The target is recombination endonuclease VII from Pseudonocardiaceae, possibly just one domain of it.

Target sequence: MTAPAAKVCTHCGLLKPMSEFYRRESSRDGRRGVCAVCTRRAAAIRHQVTRDAARNRRYVTRYGITADDVDELRAAQRYRCALCGRHEDRLPLGLMVDHDHHSGTVRALLCHSCNAGLGHFRESTETLHAAIAYLARGDELLAITETEKN

Starting binder: MDLSEVDGMSLEQAEDFIDDQYYEMKYEGSSPRDIVRTLFSIAERYYEALKAKGNDGALYAYHQLMEVVVEMVEELLQ

The two are predicted to dock like this:
Amino acid sequence: MTAPAAKVCTHCGLLKPMSEFYRRESSRDGRRGVCAVCTRRAAAIRHQVTRDAARNRRYVTRYGITADDVDELRAAQRYRCALCGRHEDRLPLGLMVDHDHHSGTVRALLCHSCNAGLGHFRESTETLHAAIAYLARGDELLAITETEKN
Amino acid sequence: MDLSEVDGMSLEQAEDFIDDQYYEMKYEGSSPRDIVRTLFSIAERYYEALKAKGNDGALYAYHQLMEVVVEMVEELLQ
């Protein structure tokens, strides 16, 4: 008899079959000392804390603000894109952080389309104003054309 | 696993989903190879779902998810 059919879990203290312990090559009997149930429960607790920390770390690393700061911004914007006003429930990607590339400061939360749109115009207010005027000129050109027909 | 779960997620939810799957598989004793393949498959599925809907953010979303996958792979190798 080189290995017992069961052993006591070092965490819950219950006698359990060896099949209830995960494999571990470094262990004397090839199995962990804590049963699979206790291992999964401890992992679930650790996972919940780790997920919140990972989410927070992503925002801090990417944008220099906390996950709580992002959640406050979402609420302050009533869960809508700060530019187009679409609610995050209607956004396939949700809301994303927009920040000033020069200063690094967070401006607001936008949908992907609005964020990408600002980027296509290189975030130039001069160019954005020109785009507005260009679109208005199209209406003016149409109005001129209709006048000439008459 | 049924990867279709990810299709309706926001980007943040998809990032959290990858994180959840990593820890679930790790603590169930899945091999590093199976873990890596599963995380890649989730990111690919999410990308394809966005592309199928004509979402021009599909490549951006894929890049963001791959940053999470890389972090998980780095942790796995420690």

All structures and binding outcomes here are computed predictions, and none has been measured.

If I change binder Asp16 and Asp20 both to Glu, does predicted binding go down? No, it holds steady, and the starting design remains the parent. Both sit in helix 2. Glu16 still touches target Arg51 but loses the salt bridge to Arg58, while Glu20 lets go of target His47 and Arg51. Those contacts seem dispensable here.

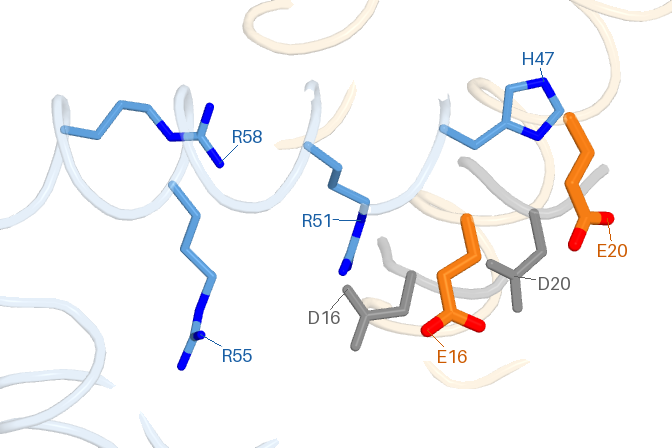
Asp16 to Glu and Asp20 to Glu near target His47, Arg51, Arg55 and Arg58, with old side chains gray, new ones orange and target residues blue. In every panel, a dashed line is a polar contact in that particular model; the text goes by what most predictions agree on, which may be fewer bonds.

Would you estimate that Asn55 to Val improves, impairs or maintains binding? It likely improves it greatly, and this mutant becomes the parent. In a binder loop, Asn55 only grazes target Pro92 and Leu93, whereas Val packs against both. A nonpolar side chain probably suits this greasy patch better than an amide. Binder Ala61 also comes to rest on Leu93, and Asp19 pairs with target Arg58.

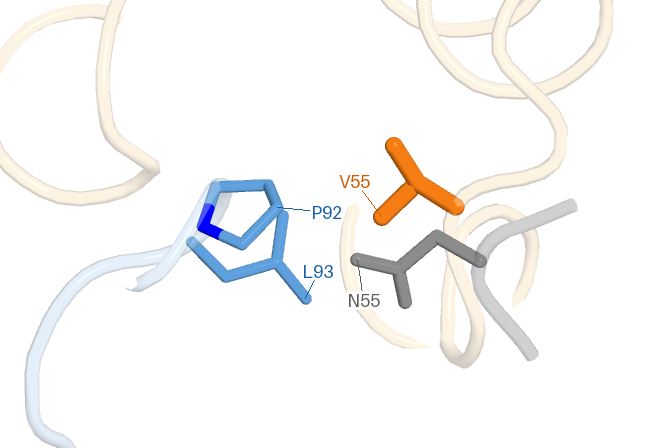
Asn55 to Val beside target Pro92 and Leu93.

What do Glu15 to His and Glu28 to Gln do to the predicted strength of the complex? Nothing notable, so the parent stays. His15 still lies against target Arg58 but gives up the salt bridges to Arg58 and Arg62. Gln28 loses contact with target Tyr22. A new bridge from binder Glu24 to target Arg46 may help compensate.

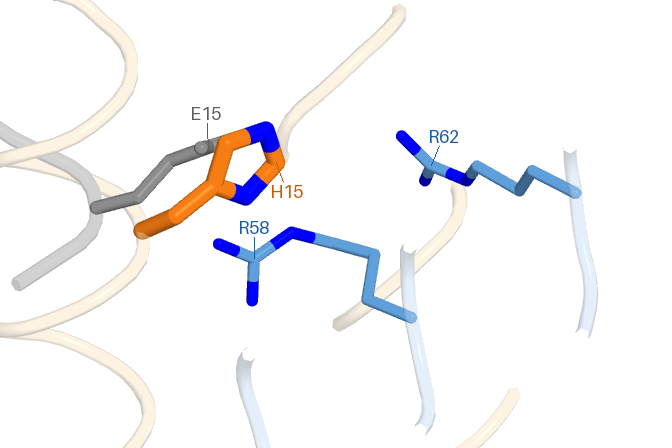
Glu15 to His near target Arg58 and Arg62.

Is the mutant with Leu11 to Val and Glu28 to Arg predicted to bind better? No, comparably, and it is set aside. Val11 adds packing on target Leu93 and keeps the backbone hydrogen bond to it, which needs no particular side chain. Arg28 finds no lasting partner.

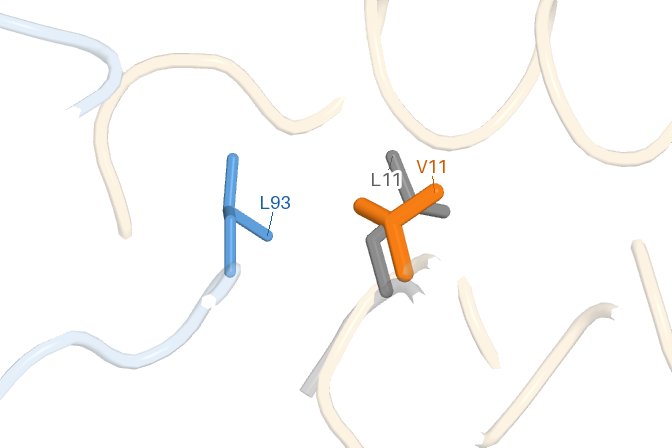
Leu11 to Val beside target Leu93.

If I introduce Asp16 to Met and Leu50 to Asp, does predicted binding fall? No, it stays level, and the parent is unchanged. Met16 trades the salt bridge with target Arg58 for packing on Arg55. In helix 3, Asp50 nearly loses target Leu93, but binder Tyr46 now packs there, perhaps filling in.

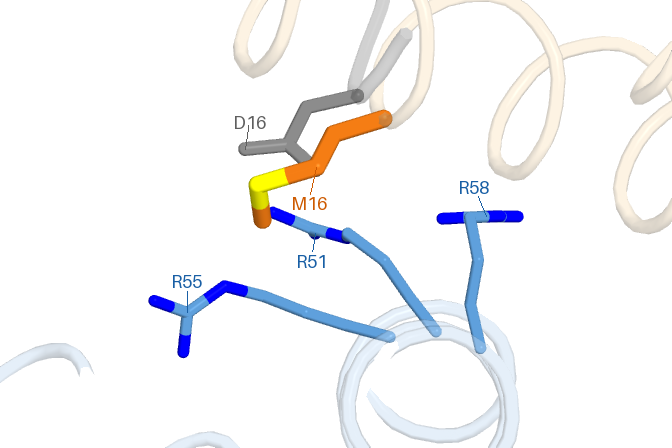
Asp16 to Met near target Arg51, Arg55 and Arg58.

Do you expect Leu11 to Val with Val55 to Asp to improve, impair or maintain binding? The pair likely impairs it and is dropped. Val11 keeps its backbone bond, but Asp55 hardly reaches target Pro92 and Leu93, and binder Ala61 loses Leu93 too. Since Val11 was tolerated earlier, the likelier cause is a charge facing that nonpolar patch.

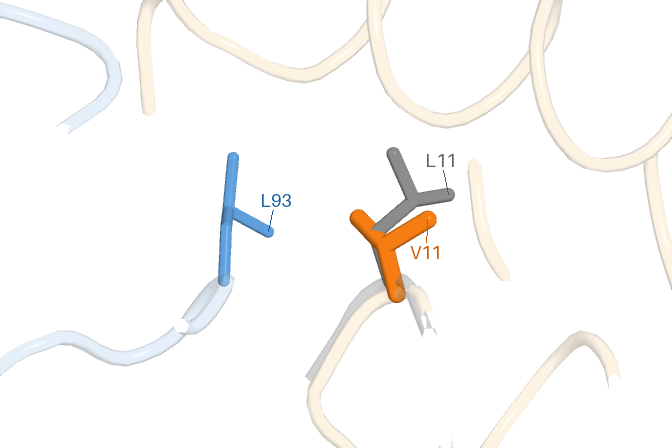
Leu11 to Val next to target Leu93.

What does Ala61 to Trp do to the modelled complex? It weakens it severely, so Ala stays. This small helix 4 residue packs on target Leu93. With Trp, the binder has no reliably predicted placement, which suggests there is no room for the large ring.

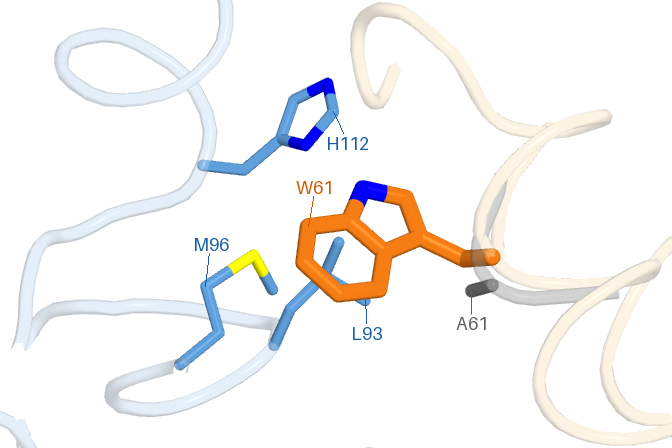
Ala61 to Trp, overlaid on the parent's pose, with target Leu93, Met96 and His112.

Is the mutant with Gln64 to Arg and Val68 to Ile predicted to be the better binder? No, it is comparable, and the parent stands. Both helix 4 positions start with only glancing contact. Ile68 gains packing on target Arg58, while Arg64 puts a positive charge near target Arg62, so the effects may cancel.

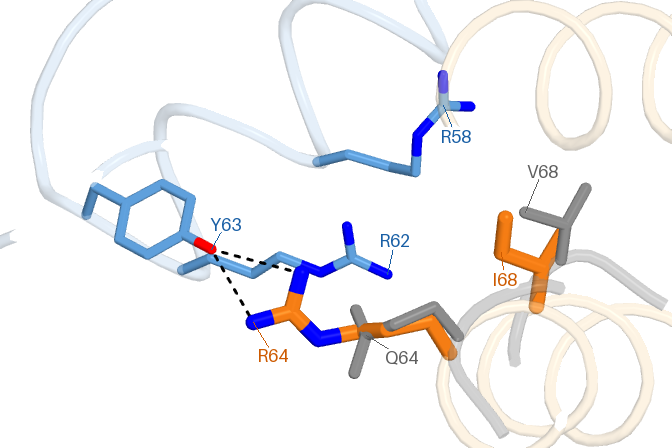
Gln64 to Arg and Val68 to Ile near target Arg58, Arg62 and Tyr63.

If I combine Leu11 to Val with Tyr60 to Phe, does predicted binding go down? No, it holds, and neither is kept. Val11 behaves as before. In helix 4, Phe60 packs on target Met96 and His112 just as Tyr does, so the hydroxyl seems unnecessary.

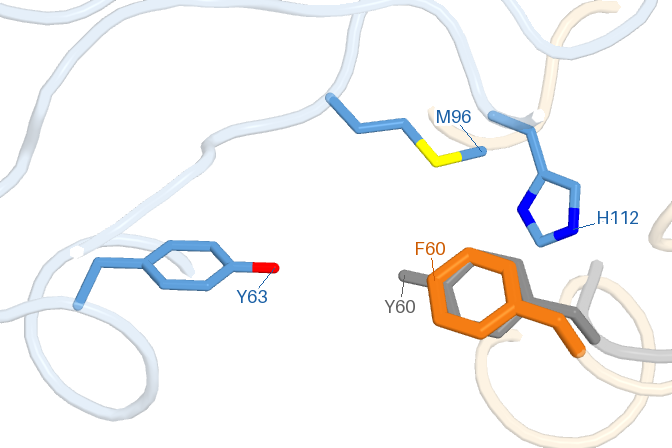
Tyr60 to Phe near target Tyr63, Met96 and His112.

How would you estimate the effect of Ser10 to Thr with Glu71 to Leu? They likely improve binding, and this mutant is the new parent. Binder loop residue 10 goes from brushing target Leu93 and Gly94 to packing on them, plausibly through its added methyl group. Neither Glu71 nor Leu71 holds a steady target contact, though binder Glu67 gains a salt bridge to target Arg62. Neither substitution can be credited alone.

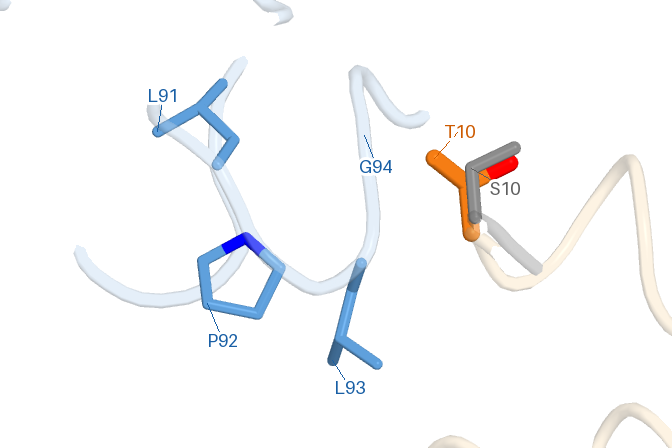
Ser10 to Thr beside target Leu91, Pro92, Leu93 and Gly94.

What does Ala61 to Leu do to predicted binding? It weakens it sharply, and Ala is retained. Leu61 only skims target Leu93, Met96 and His112. The binder shifts, losing both the Leu11 backbone bond and the Leu50 packing on target Leu93. As with Trp, the side chain appears too big.

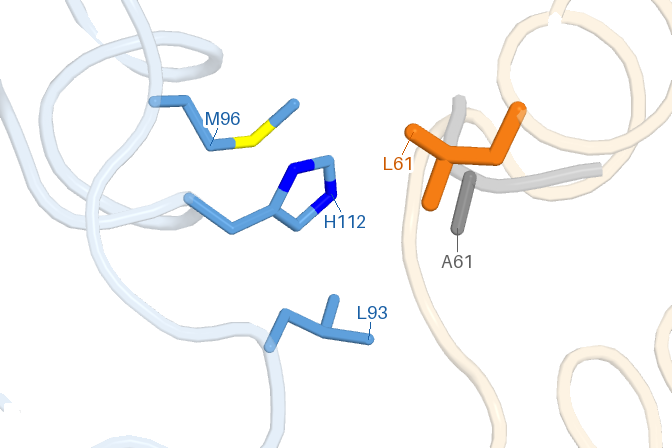
Ala61 to Leu near target Leu93, Met96 and His112.

Is the Leu50 to Phe mutant predicted to bind better? No, about equally, so Leu stays. Phe50 keeps target Leu93 and also reaches Pro92, for no clear gain. Given that Asp was tolerated too, this position seems permissive.

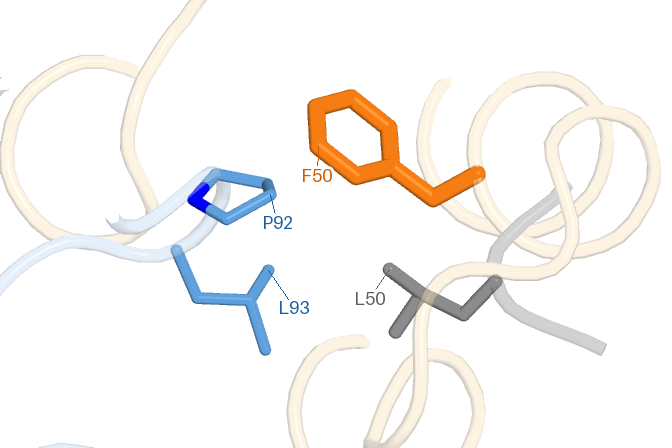
Leu50 to Phe beside target Pro92 and Leu93.

If I introduce Asp16 to Gly and Tyr60 to Leu, does predicted binding go down? Yes, it drops, and the parent stays. Gly16 loses the bridge to target Arg58 and most contact with Arg51, and may loosen its helix. Leu60 leaves target Met96 and scarcely meets His112. Either change could be responsible.

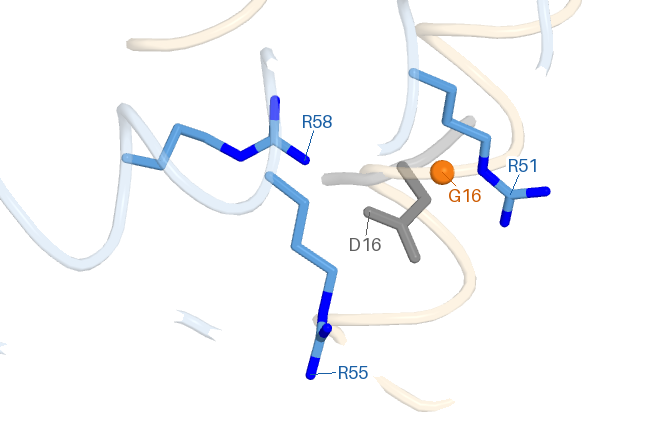
Asp16 to Gly near target Arg51, Arg55 and Arg58.

Would you estimate that Glu12 to Phe with Tyr60 to Trp improves, impairs or maintains binding? The pair likely improves it, and both are carried forward. In helix 2, Glu12 forms a salt bridge with target Arg55 and a hydrogen bond with Tyr59. Phe instead nestles among target Tyr59, Tyr63, Val70, Leu95, Met96 and Val97, while binder Asp16 takes over those polar bonds. Trp60 keeps target Met96 and His112. Filling the hydrophobic pocket is an appealing explanation, but neither substitution is tested alone.

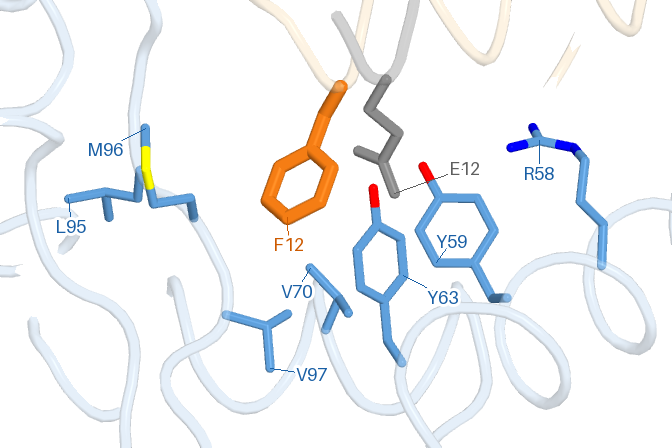
Glu12 to Phe among target Arg58, Tyr59, Tyr63, Val70, Leu95, Met96 and Val97.

What do Asp16 to Met and Arg33 to Glu do to the modelled complex? They weaken it and are discarded. Met16 touches target Arg55 but cannot form the salt bridge to it, and the hydrogen bond to target Tyr59 goes too. Binder Phe12 loses target Leu95 and Met96. Binder residue 33 has no steady target contact either way, so suspicion falls on Met16.

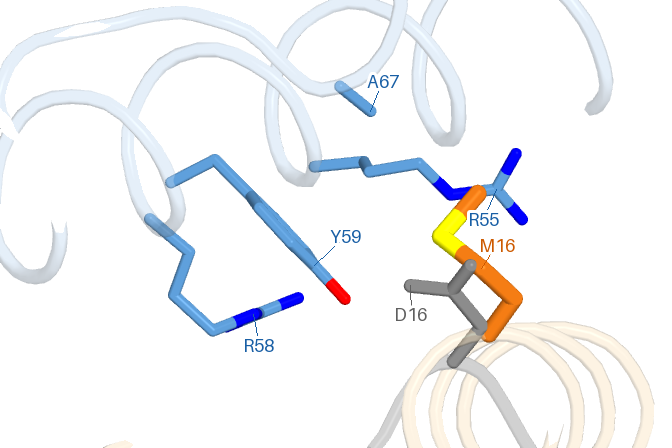
Asp16 to Met near target Arg55, Arg58, Tyr59 and Ala67.

Is the mutant with Asp16 to Met and Trp60 to Phe predicted to be the better binder? No, it is worse, and the parent stands. Phe60 keeps target Met96 and His112. Met16 packs on target Arg55, Tyr59 and Ala67 without polar bonds, and binder Phe12 slips off target Tyr63, Leu95 and Met96. Met16 was tolerated before, so Asp16 may matter more once it supplies the bonds Glu12 used to make.

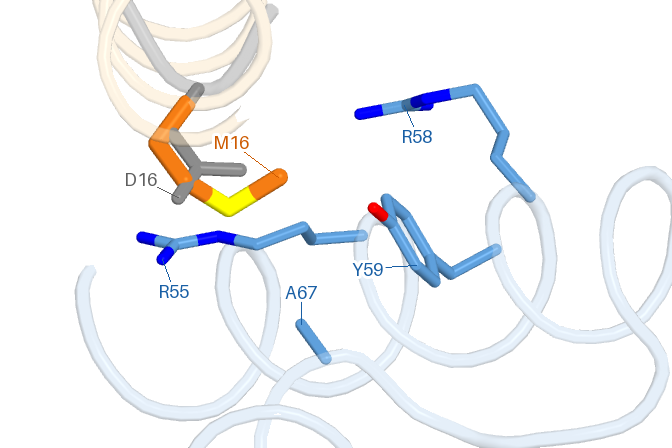
Asp16 to Met with target Arg55, Arg58, Tyr59 and Ala67.

The best design carries Ser10 to Thr, Glu12 to Phe, Asn55 to Val, Tyr60 to Trp and Glu71 to Leu. It is predicted to bind far better than the starting design, with a confidently modelled interface.

Final binder: MDLSEVDGMTLFQAEDFIDDQYYEMKYEGSSPRDIVRTLFSIAERYYEALKAKGVDGALWAYHQLMEVVVLMVEELLQ

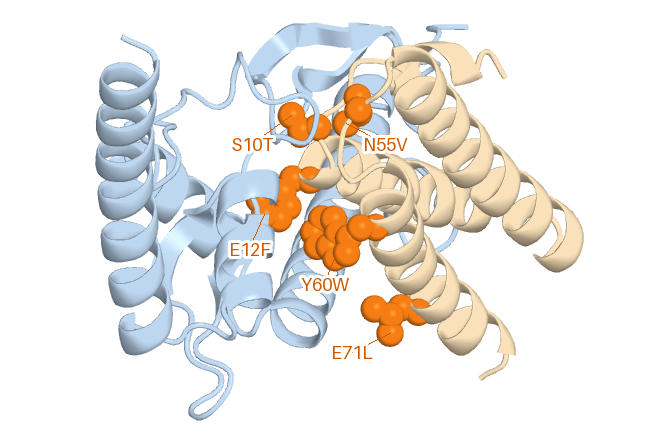
The final complex, with the target pale blue, the binder pale orange and the side chains that differ from the start as orange spheres.

The predictions favor close, largely nonpolar packing around the target's Pro92 to Gly94 loop. Binder Val55 and a small Ala61 have the clearest support, joined by Thr10 and the backbone bond from residue 11. They also favor aromatic rings at binder position 12, in the pocket by target Tyr59 and Tyr63, and at 60, against target Met96 and His112.

Along the target's arginine-rich helix, the favored design pairs binder Asp16 with Arg55, Glu15 with Arg62, Asp19 with Arg58, and Asp20 and Glu24 with Arg51. Binder Leu71 now packs on target Arg58, Thr61 and Arg62. Binder positions 11, 28 and 50 appear forgiving. The predictions disfavor bulk at 61, Asn or Asp at 55, and probably the loss of Asp16 once Phe12 is present.